Substitutions in a minibinder against a DUF4406 domain-containing protein

The starting design is a 70-residue minibinder that lays three strands and a loop against the helices and loops of its target, a DUF4406 domain-containing protein from the Brucella/Ochrobactrum group. All structures and binding effects described here come from computation, not measurement.

Target sequence: MTGCPPVRAGERGKTIYLSGPMTGLPEYNYPAFHRVARELRAGGHYVYNPAEFLFDGPMDAYPIRDAMAAHCAFLCQCADTIVLLSGWKASKGAGIELSLAHYLGLHVVEWRGAE

Starting design: NLAKDDERVDVPIKIRKNDGERLELVLQDMTAKEAKKLIKELMKEYGVSRKQVIVRAYDEDGYAVELDLN

Modelled complex:
Amino acid sequence: MTGCPPVRAGERGKTIYLSGPMTGLPEYNYPAFHRVARELRAGGHYVYNPAEFLFDGPMDAYPIRDAMAAHCAFLCQCADTIVLLSGWKASKGAGIELSLAHYLGLHVVEWRGAE
Amino acid sequence: NLAKDDERVDVPIKIRKNDGERLELVLQDMTAKEAKKLIKELMKEYGVSRKQVIVRAYDEDGYAVELDLN
């Protein structure tokens, strides 16, 4: 498996990495991630949503290294755009992801809709 | 709660293939009925059992719902 989605549309369909704060927020801010991902997908985009990362076990054993490996792989190999949720400036993870996106030349968009 | 067949869902899936490789994808822009059909087709194509599949589903508001895969 090449790992990247087969659907790529020119100016309409982007391959988006969704980034934003999780730690310290209610429910890890997951509902906001899921809601924005749904709206972006409805707009014809393919969205990688880190809140959808699947793993075995309870949340107190969240496998951060495996998760970050998957997130970064998608950013490096597949994404053409990073979308930043509100509050991203205070998030260490979002900051790291944004730095990588800048280095890779990804399009950077701040989400301005409902979360 | 079980997803209704016509309910639109986003469905992250992880499949552990028989050769030990892992396939990760998200079924997007489809109904729960379509997602369940695709999951069963993927399992048949790769020859995997339910124990080799981790799947979740999220409704239009981003809340978890269940898919009845039998």

The binder's Pro12, Lys14, Ile54 and Arg56 gather around target Leu54, a hydrophobic loop residue. Binder Asp10 forms salt bridges with target Arg38 and Arg41, while binder Tyr58 and Tyr63 rest against target His34 and Pro31, respectively. Each design alters the incumbent, meaning the best design so far. Residues belong to the binder unless marked as the target's.

Q: Glu24, on the second strand, makes no steady target contact. Tell me what glutamate 24 to glutamine does to predicted affinity.

A: It raises it, and this design becomes the incumbent. Gln24 lies against target Phe53 and Leu54 and hydrogen-bonds to the latter's backbone, while Lys14 loses its own bond there. An amide can donate a hydrogen bond where a carboxylate cannot, which may explain the gain.

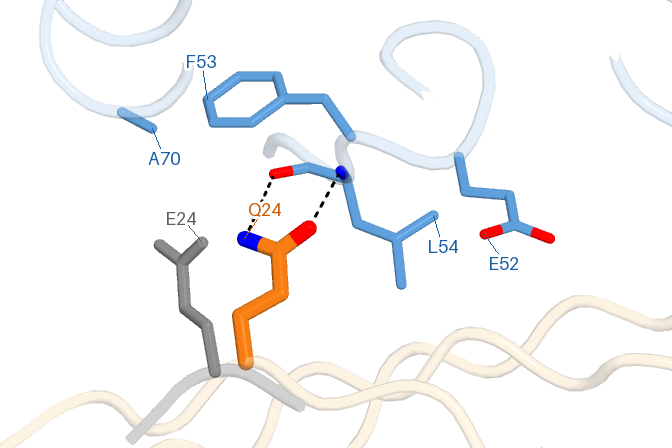
Glutamate 24 to glutamine, with the old side chain gray, the new one orange, and target residues including Phe53 and Leu54 blue. Throughout, dashed lines are the polar contacts of just the one model drawn; the text counts only contacts that most of the models share.

Q: Second-strand Gln28 touches target Tyr46 and hydrogen-bonds to target Arg41 and the backbone of target Val47; loop residue Ala64 has no steady contact. With glutamine 28 to lysine and alanine 64 to serine, is binding tightened or loosened?

A: Tightened, by the look of the prediction, and both are kept. Lys28 retains only contact with target Arg41, and Ser64 stays off the interface. Elsewhere, Arg16 gains a salt bridge with target Asp56, Ile54 reaches target Phe55 and Lys14 recovers its hydrogen bond, though Arg8 loses one to target Arg38. The benefit may be indirect.

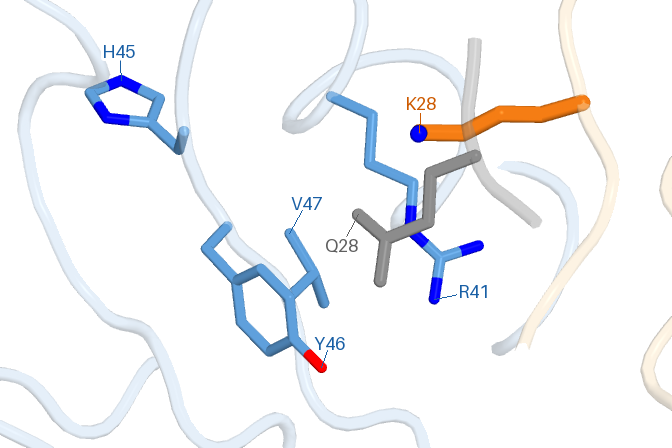
Glutamine 28 to lysine beside target Arg41, Tyr46 and Val47.

Q: In the loop, Glu60 leans on target Arg38, and Tyr63 on target Glu27 and Pro31. Any binding penalty from glutamate 60 to tyrosine with tyrosine 63 to valine?

A: Yes, a large predicted penalty, so neither is kept. No reliable bound arrangement emerges. Valine may be too short to cover target Pro31, but either substitution could be responsible.

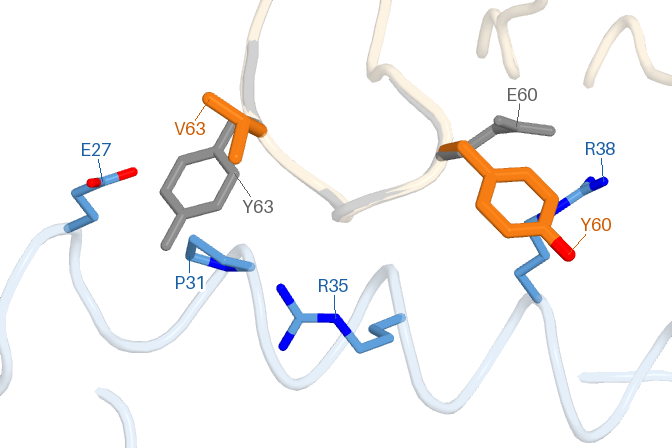
Glutamate 60 to tyrosine and tyrosine 63 to valine, with target Glu27, Pro31 and Arg38.

Q: On the first strand, Pro12 touches target Glu52 and Leu54, and Lys14 touches and hydrogen-bonds to that leucine. True or false: proline 12 to asparagine with lysine 14 to phenylalanine would favor binding.

A: False; the pair is predicted to disfavor it strongly, and the incumbent stays. The binder cannot be placed with confidence. A polar amide and a bulky ring may together spoil the fit around target Leu54.

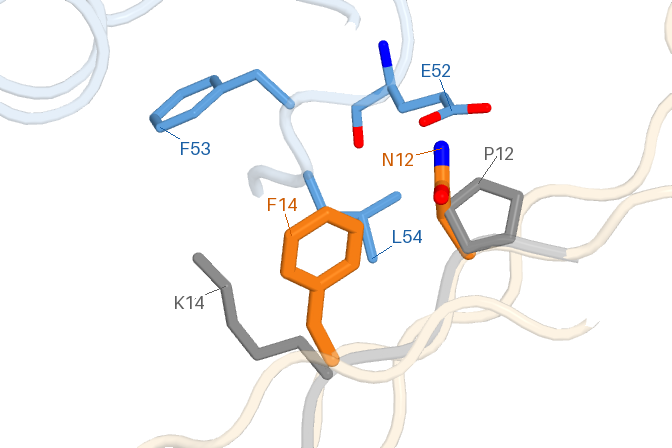
Proline 12 to asparagine and lysine 14 to phenylalanine, laid onto the earlier design's pose near target Glu52, Phe53 and Leu54.

Q: First-strand Ile13 grazes target Leu54, and loop residue Asp61 has a backbone hydrogen bond to target Arg35. If we introduce isoleucine 13 to leucine and aspartate 61 to phenylalanine, should the binder improve?

A: No, expect a decline; both are dropped. Leu13 still grazes its partner, while Phe61 loses the hydrogen bond and only brushes target Pro31 and Arg35. Arg56 also loses a bond to the backbone of target Phe55. These losses may contribute.

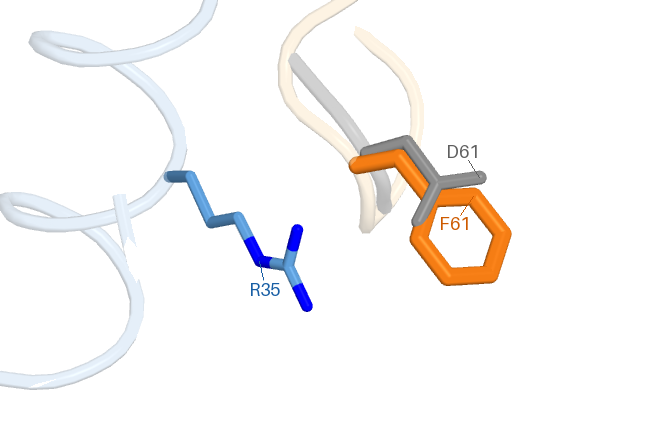
Aspartate 61 to phenylalanine beside target Arg35.

Q: First-strand Asp10 pairs with target Arg38, and third-strand Ile54 sits against target Leu54, Phe55 and Asp56. Does aspartate 10 to isoleucine with isoleucine 54 to leucine undermine what the incumbent does well?

A: Yes, predicted binding suffers badly, and the design is discarded. Its position on the target is uncertain. Removing a negative charge beside an arginine is a plausible cause, though the two effects are not separated.

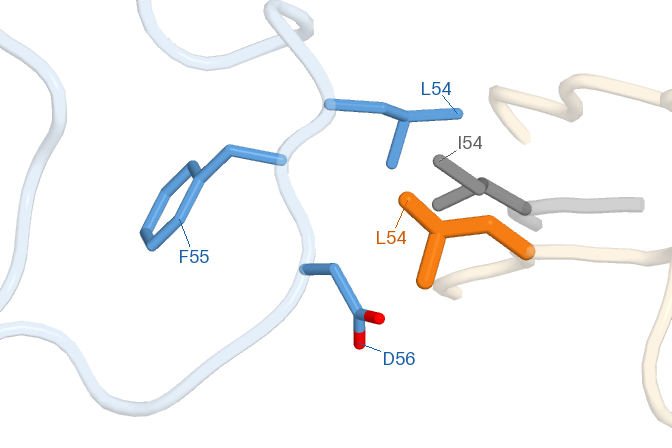
Isoleucine 54 to leucine with target Leu54, Phe55 and Asp56.

Q: Loop residues Leu2 and Asp6 lack steady contacts, Lys14 hydrogen-bonds to target Leu54, and Glu60 touches target Arg38. Tell me what leucine 2 to isoleucine, aspartate 6 to glycine, lysine 14 to leucine and glutamate 60 to leucine do to affinity.

A: They lower predicted affinity, so the incumbent stands. Ile2 and Gly6 remain uninvolved, and Leu14 and Leu60 keep their neighbors, without the hydrogen bond. Gln24 and Asp59 gain hydrogen bonds, but Ile54 leaves target Leu54 and Phe55, and Arg56 loses its bond to the latter. A looser third strand may outweigh the gains.

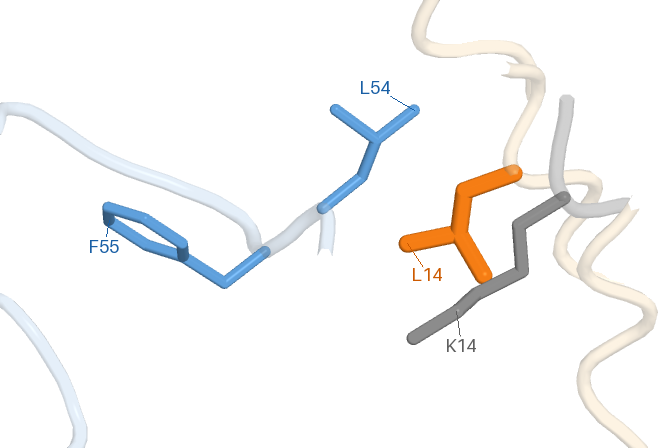
Lysine 14 to leucine beside target Leu54 and Phe55.

Q: Lys14 touches and hydrogen-bonds to target Leu54, whereas Gln24 has no steady contact in this incumbent. With lysine 14 to leucine and glutamine 24 to proline, is binding tightened or loosened?

A: Tightened, as modelled, and both carry forward. Leu14 rests on target Leu54, Pro24 has no lasting contact, and Asp29 gains a salt bridge with target Arg38, although Arg56 loses its bond to target Phe55. Pairing two hydrophobic leucines may help, but Leu14 also appears in the previous design, so its companions seem to matter.

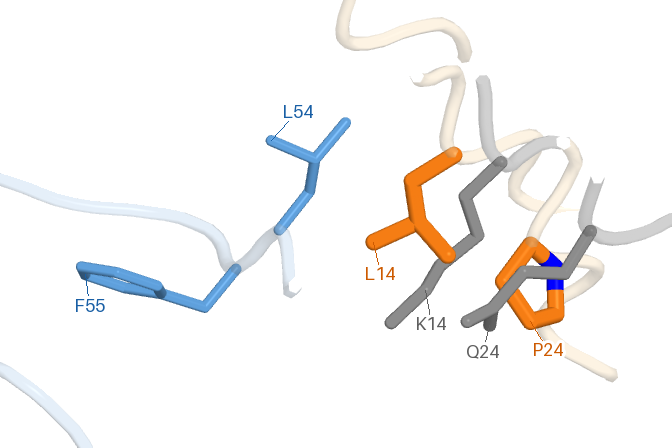
Lysine 14 to leucine and glutamine 24 to proline, with target Leu54 and Phe55.

Q: Second-strand Leu23 and Pro24 lack steady contacts, third-strand Arg56 touches target Leu54, and Glu60 touches target Arg38. Any binding penalty from leucine 23 to valine, proline 24 to glutamine, arginine 56 to lysine and glutamate 60 to lysine?

A: None; the prediction is a bonus, and all four enter the incumbent. Gln24 again meets target Phe53 and Leu54 and bonds to the latter's backbone. Val23 stays uninvolved, and both lysines keep their predecessors' partners. Leu14 extends to target Phe55, while Ile54 withdraws from target Leu54 and Phe55. Glutamine suits a strand better than proline and may contribute, but its share is unknown.

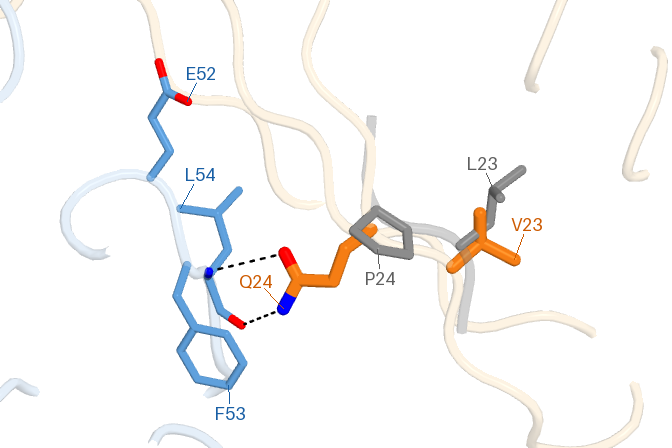
Proline 24 to glutamine and leucine 23 to valine, with target Glu52, Phe53 and Leu54.

Q: First-strand Arg8 makes only glancing contact with target Arg38. True or false: relative to the incumbent, arginine 8 to isoleucine would favor binding.

A: False; computed binding is far worse, and Arg8 stays. Ile8 gains a backbone hydrogen bond to target Arg38, so the contacts do not explain the fall.

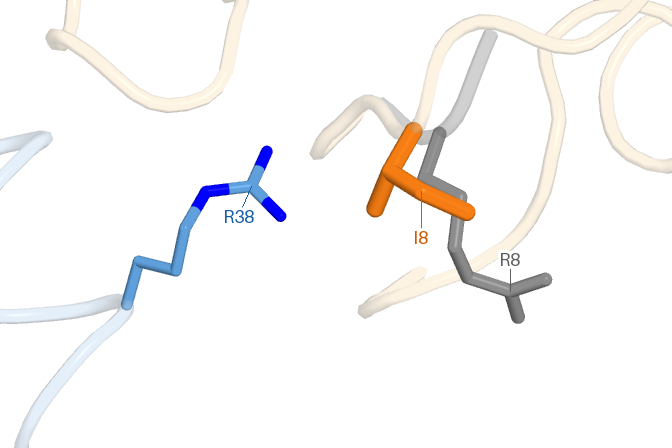
Arginine 8 to isoleucine beside target Arg38.

Q: Loop residue Lys60 lies against target Arg38. If we introduce lysine 60 to leucine, should the binder improve?

A: No, expect a steep decline, so lysine remains. Leu60 touches the same arginine, leaving the cause unclear. Since incumbents have carried both glutamate and lysine here, the loop may prefer a charged, well-hydrated side chain.

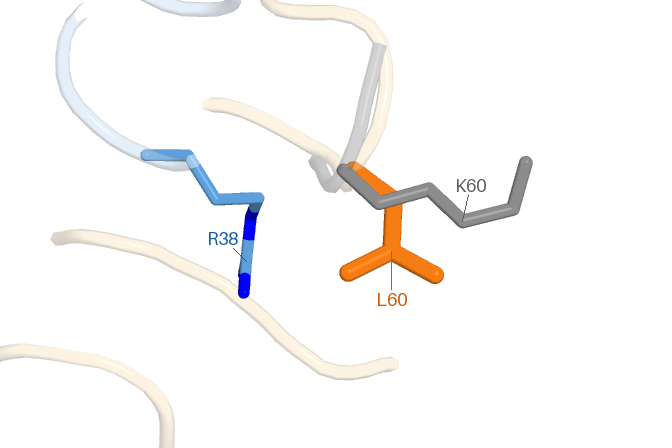
Lysine 60 to leucine beside target Arg38.

Q: Leu14 covers target Leu54 and Phe55. On the second strand, Val26 touches target Glu52, while Arg22 and Asp29 form salt bridges with target Asp56 and Arg38, respectively. Do leucine 14 to tyrosine, arginine 22 to valine, valine 26 to arginine and aspartate 29 to leucine undermine the incumbent's strengths?

A: Yes, severely by prediction, and none is kept. No dependable complex emerges. Removing two salt bridges while enlarging two interface side chains offers several possible causes.

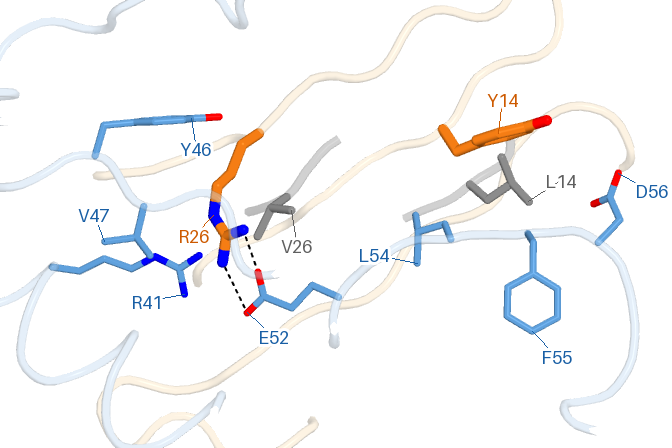
Valine 26 to arginine and leucine 14 to tyrosine, with target Arg41, Glu52, Leu54 and Phe55.

Q: Asp10 and Lys60 meet target Arg38, Leu14 covers target Leu54 and Phe55, and Tyr63 rests on target Pro31. Tell me what aspartate 10 to tyrosine, leucine 14 to tryptophan, lysine 60 to glutamine and tyrosine 63 to arginine do to affinity.

A: They sharply lower predicted affinity and are dropped. The binding geometry is unresolved, so the lost Asp10 salt bridge and crowding by tryptophan are only candidate explanations.

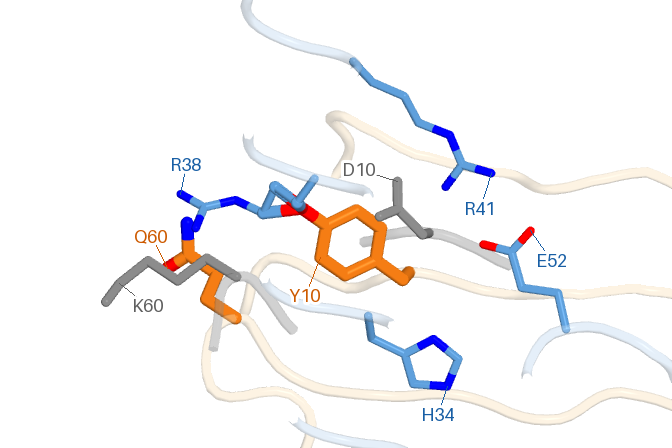
Aspartate 10 to tyrosine and lysine 60 to glutamine, with target His34, Arg38, Arg41 and Glu52.

Q: Ile13 grazes target Leu54, while third-strand Ile54, Lys56 and Tyr58 touch target Asp56, Leu54 and His34, respectively. With isoleucine 13 to tryptophan, isoleucine 54 to leucine, lysine 56 to isoleucine and tyrosine 58 to asparagine, is binding tightened or loosened?

A: Greatly loosened, by the look of the prediction, and the incumbent holds. The binder finds no convincing placement. The changes may distort its sheet, besides removing the ring that meets target His34.

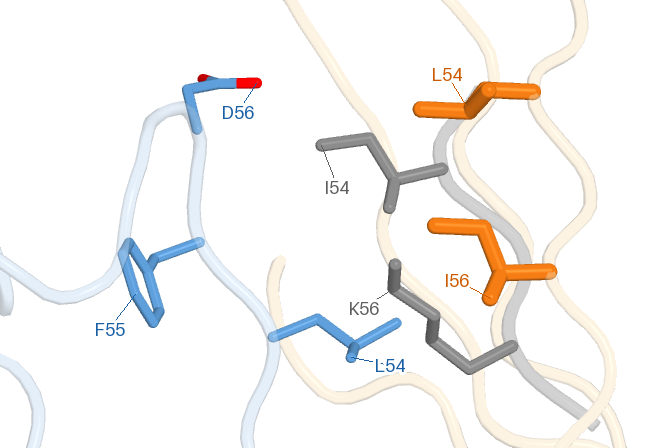
Isoleucine 54 to leucine and lysine 56 to isoleucine, laid onto the earlier design's pose near target Leu54, Phe55 and Asp56.

Q: Asp29 forms a salt bridge with target Arg38, which Lys60 also touches. Any binding penalty from aspartate 29 to glutamate with lysine 60 to tyrosine?

A: Yes, a heavy computed penalty; neither is retained. Glu29 loses the bridge and only skims target Arg41, while Tyr60 stays against target Arg38. The longer acid may misplace its charge, and losing the charge at position 60 may also cost.

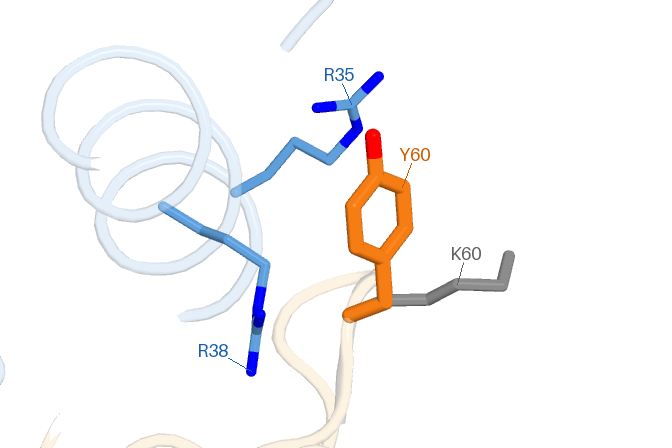
Lysine 60 to tyrosine with target Arg35 and Arg38.

Q: Ile13 has only marginal contact with target Leu54. True or false: isoleucine 13 to leucine, by itself, would favor binding.

A: False; it is predicted to disfavor binding, and isoleucine stays. Leu13 makes the same faint contact. Isoleucine's branching near the backbone may support the strand better, which could also explain part of the earlier decline alongside Phe61.

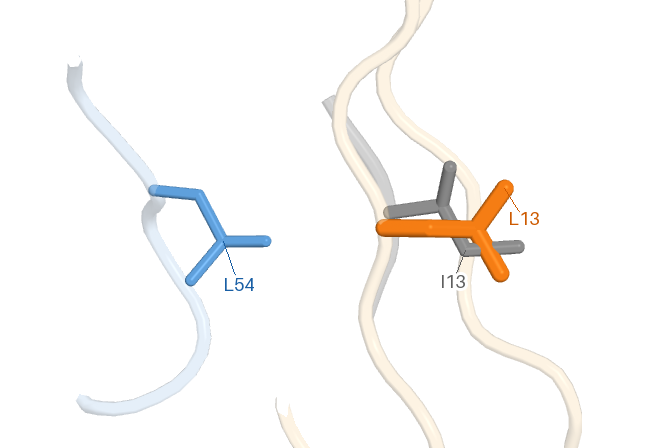
Isoleucine 13 to leucine beside target Leu54.

Q: Loop residue Gly62 lightly brushes target Pro31, His34 and Arg35. Does glycine 62 to glutamate undermine what the incumbent does well?

A: Yes, modelled binding falls steeply, and glycine is retained. No trustworthy bound structure results. There may be no room for a side chain against this helix, or the loop may need glycine's backbone freedom.

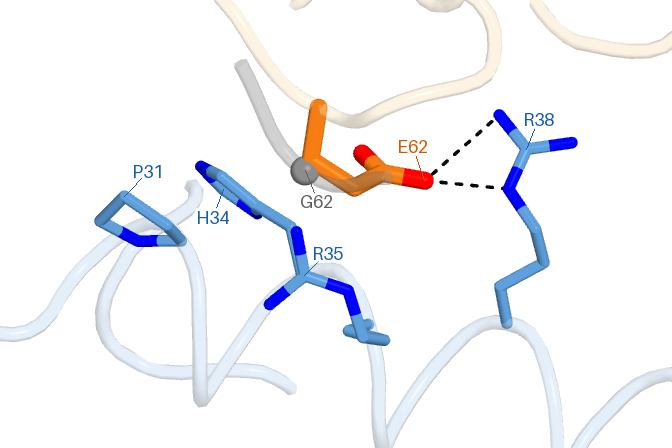
Glycine 62 to glutamate with target Pro31, His34, Arg35 and Arg38.

The best design overall carries Leu14, Val23, Gln24, Lys28, Lys56, Lys60 and Ser64, and is predicted to bind far better than the start.

Final design: NLAKDDERVDVPILIRKNDGERVQLVLKDMTAKEAKKLIKELMKEYGVSRKQVIVKAYDKDGYSVELDLN

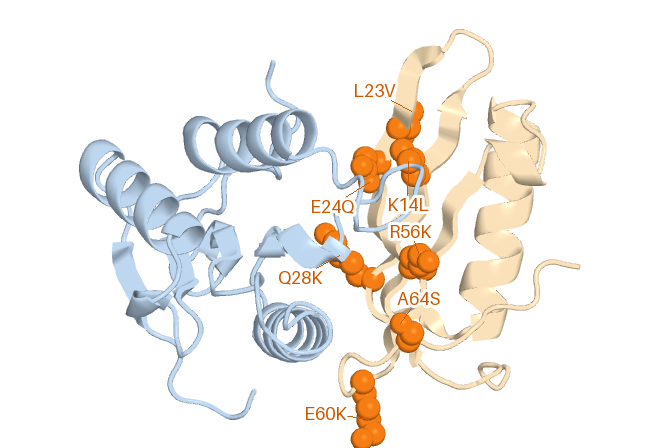
The whole final complex, with the target pale blue, the binder pale orange, and side chains that differ from the start as orange spheres.

The predictions favor a binder that surrounds target Leu54 and its neighbors with nonpolar surface, supplied by Pro12, Leu14 and the long side chain of Lys56, plus an amide at position 24 to hydrogen-bond with the target's backbone. Complementary charges flank this patch: Asp10 and Asp29 meet target Arg38, and Arg16 and Arg22 meet target Asp56. Aromatic Tyr58 and Tyr63 cover target His34 and Pro31. Apart from Gln24, these preferences rest on modelled contacts and grouped substitutions.

Single substitutions favor keeping Arg8, Ile13, Lys60 and Gly62, even though three of them scarcely reach the target. The predictions argue against hydrophobic replacements at positions 8 and 60, leucine at 13 and glutamate at 62. Less directly, they also discourage aromatic rings at position 14 and removal of the salt bridges to target Arg38 and Asp56.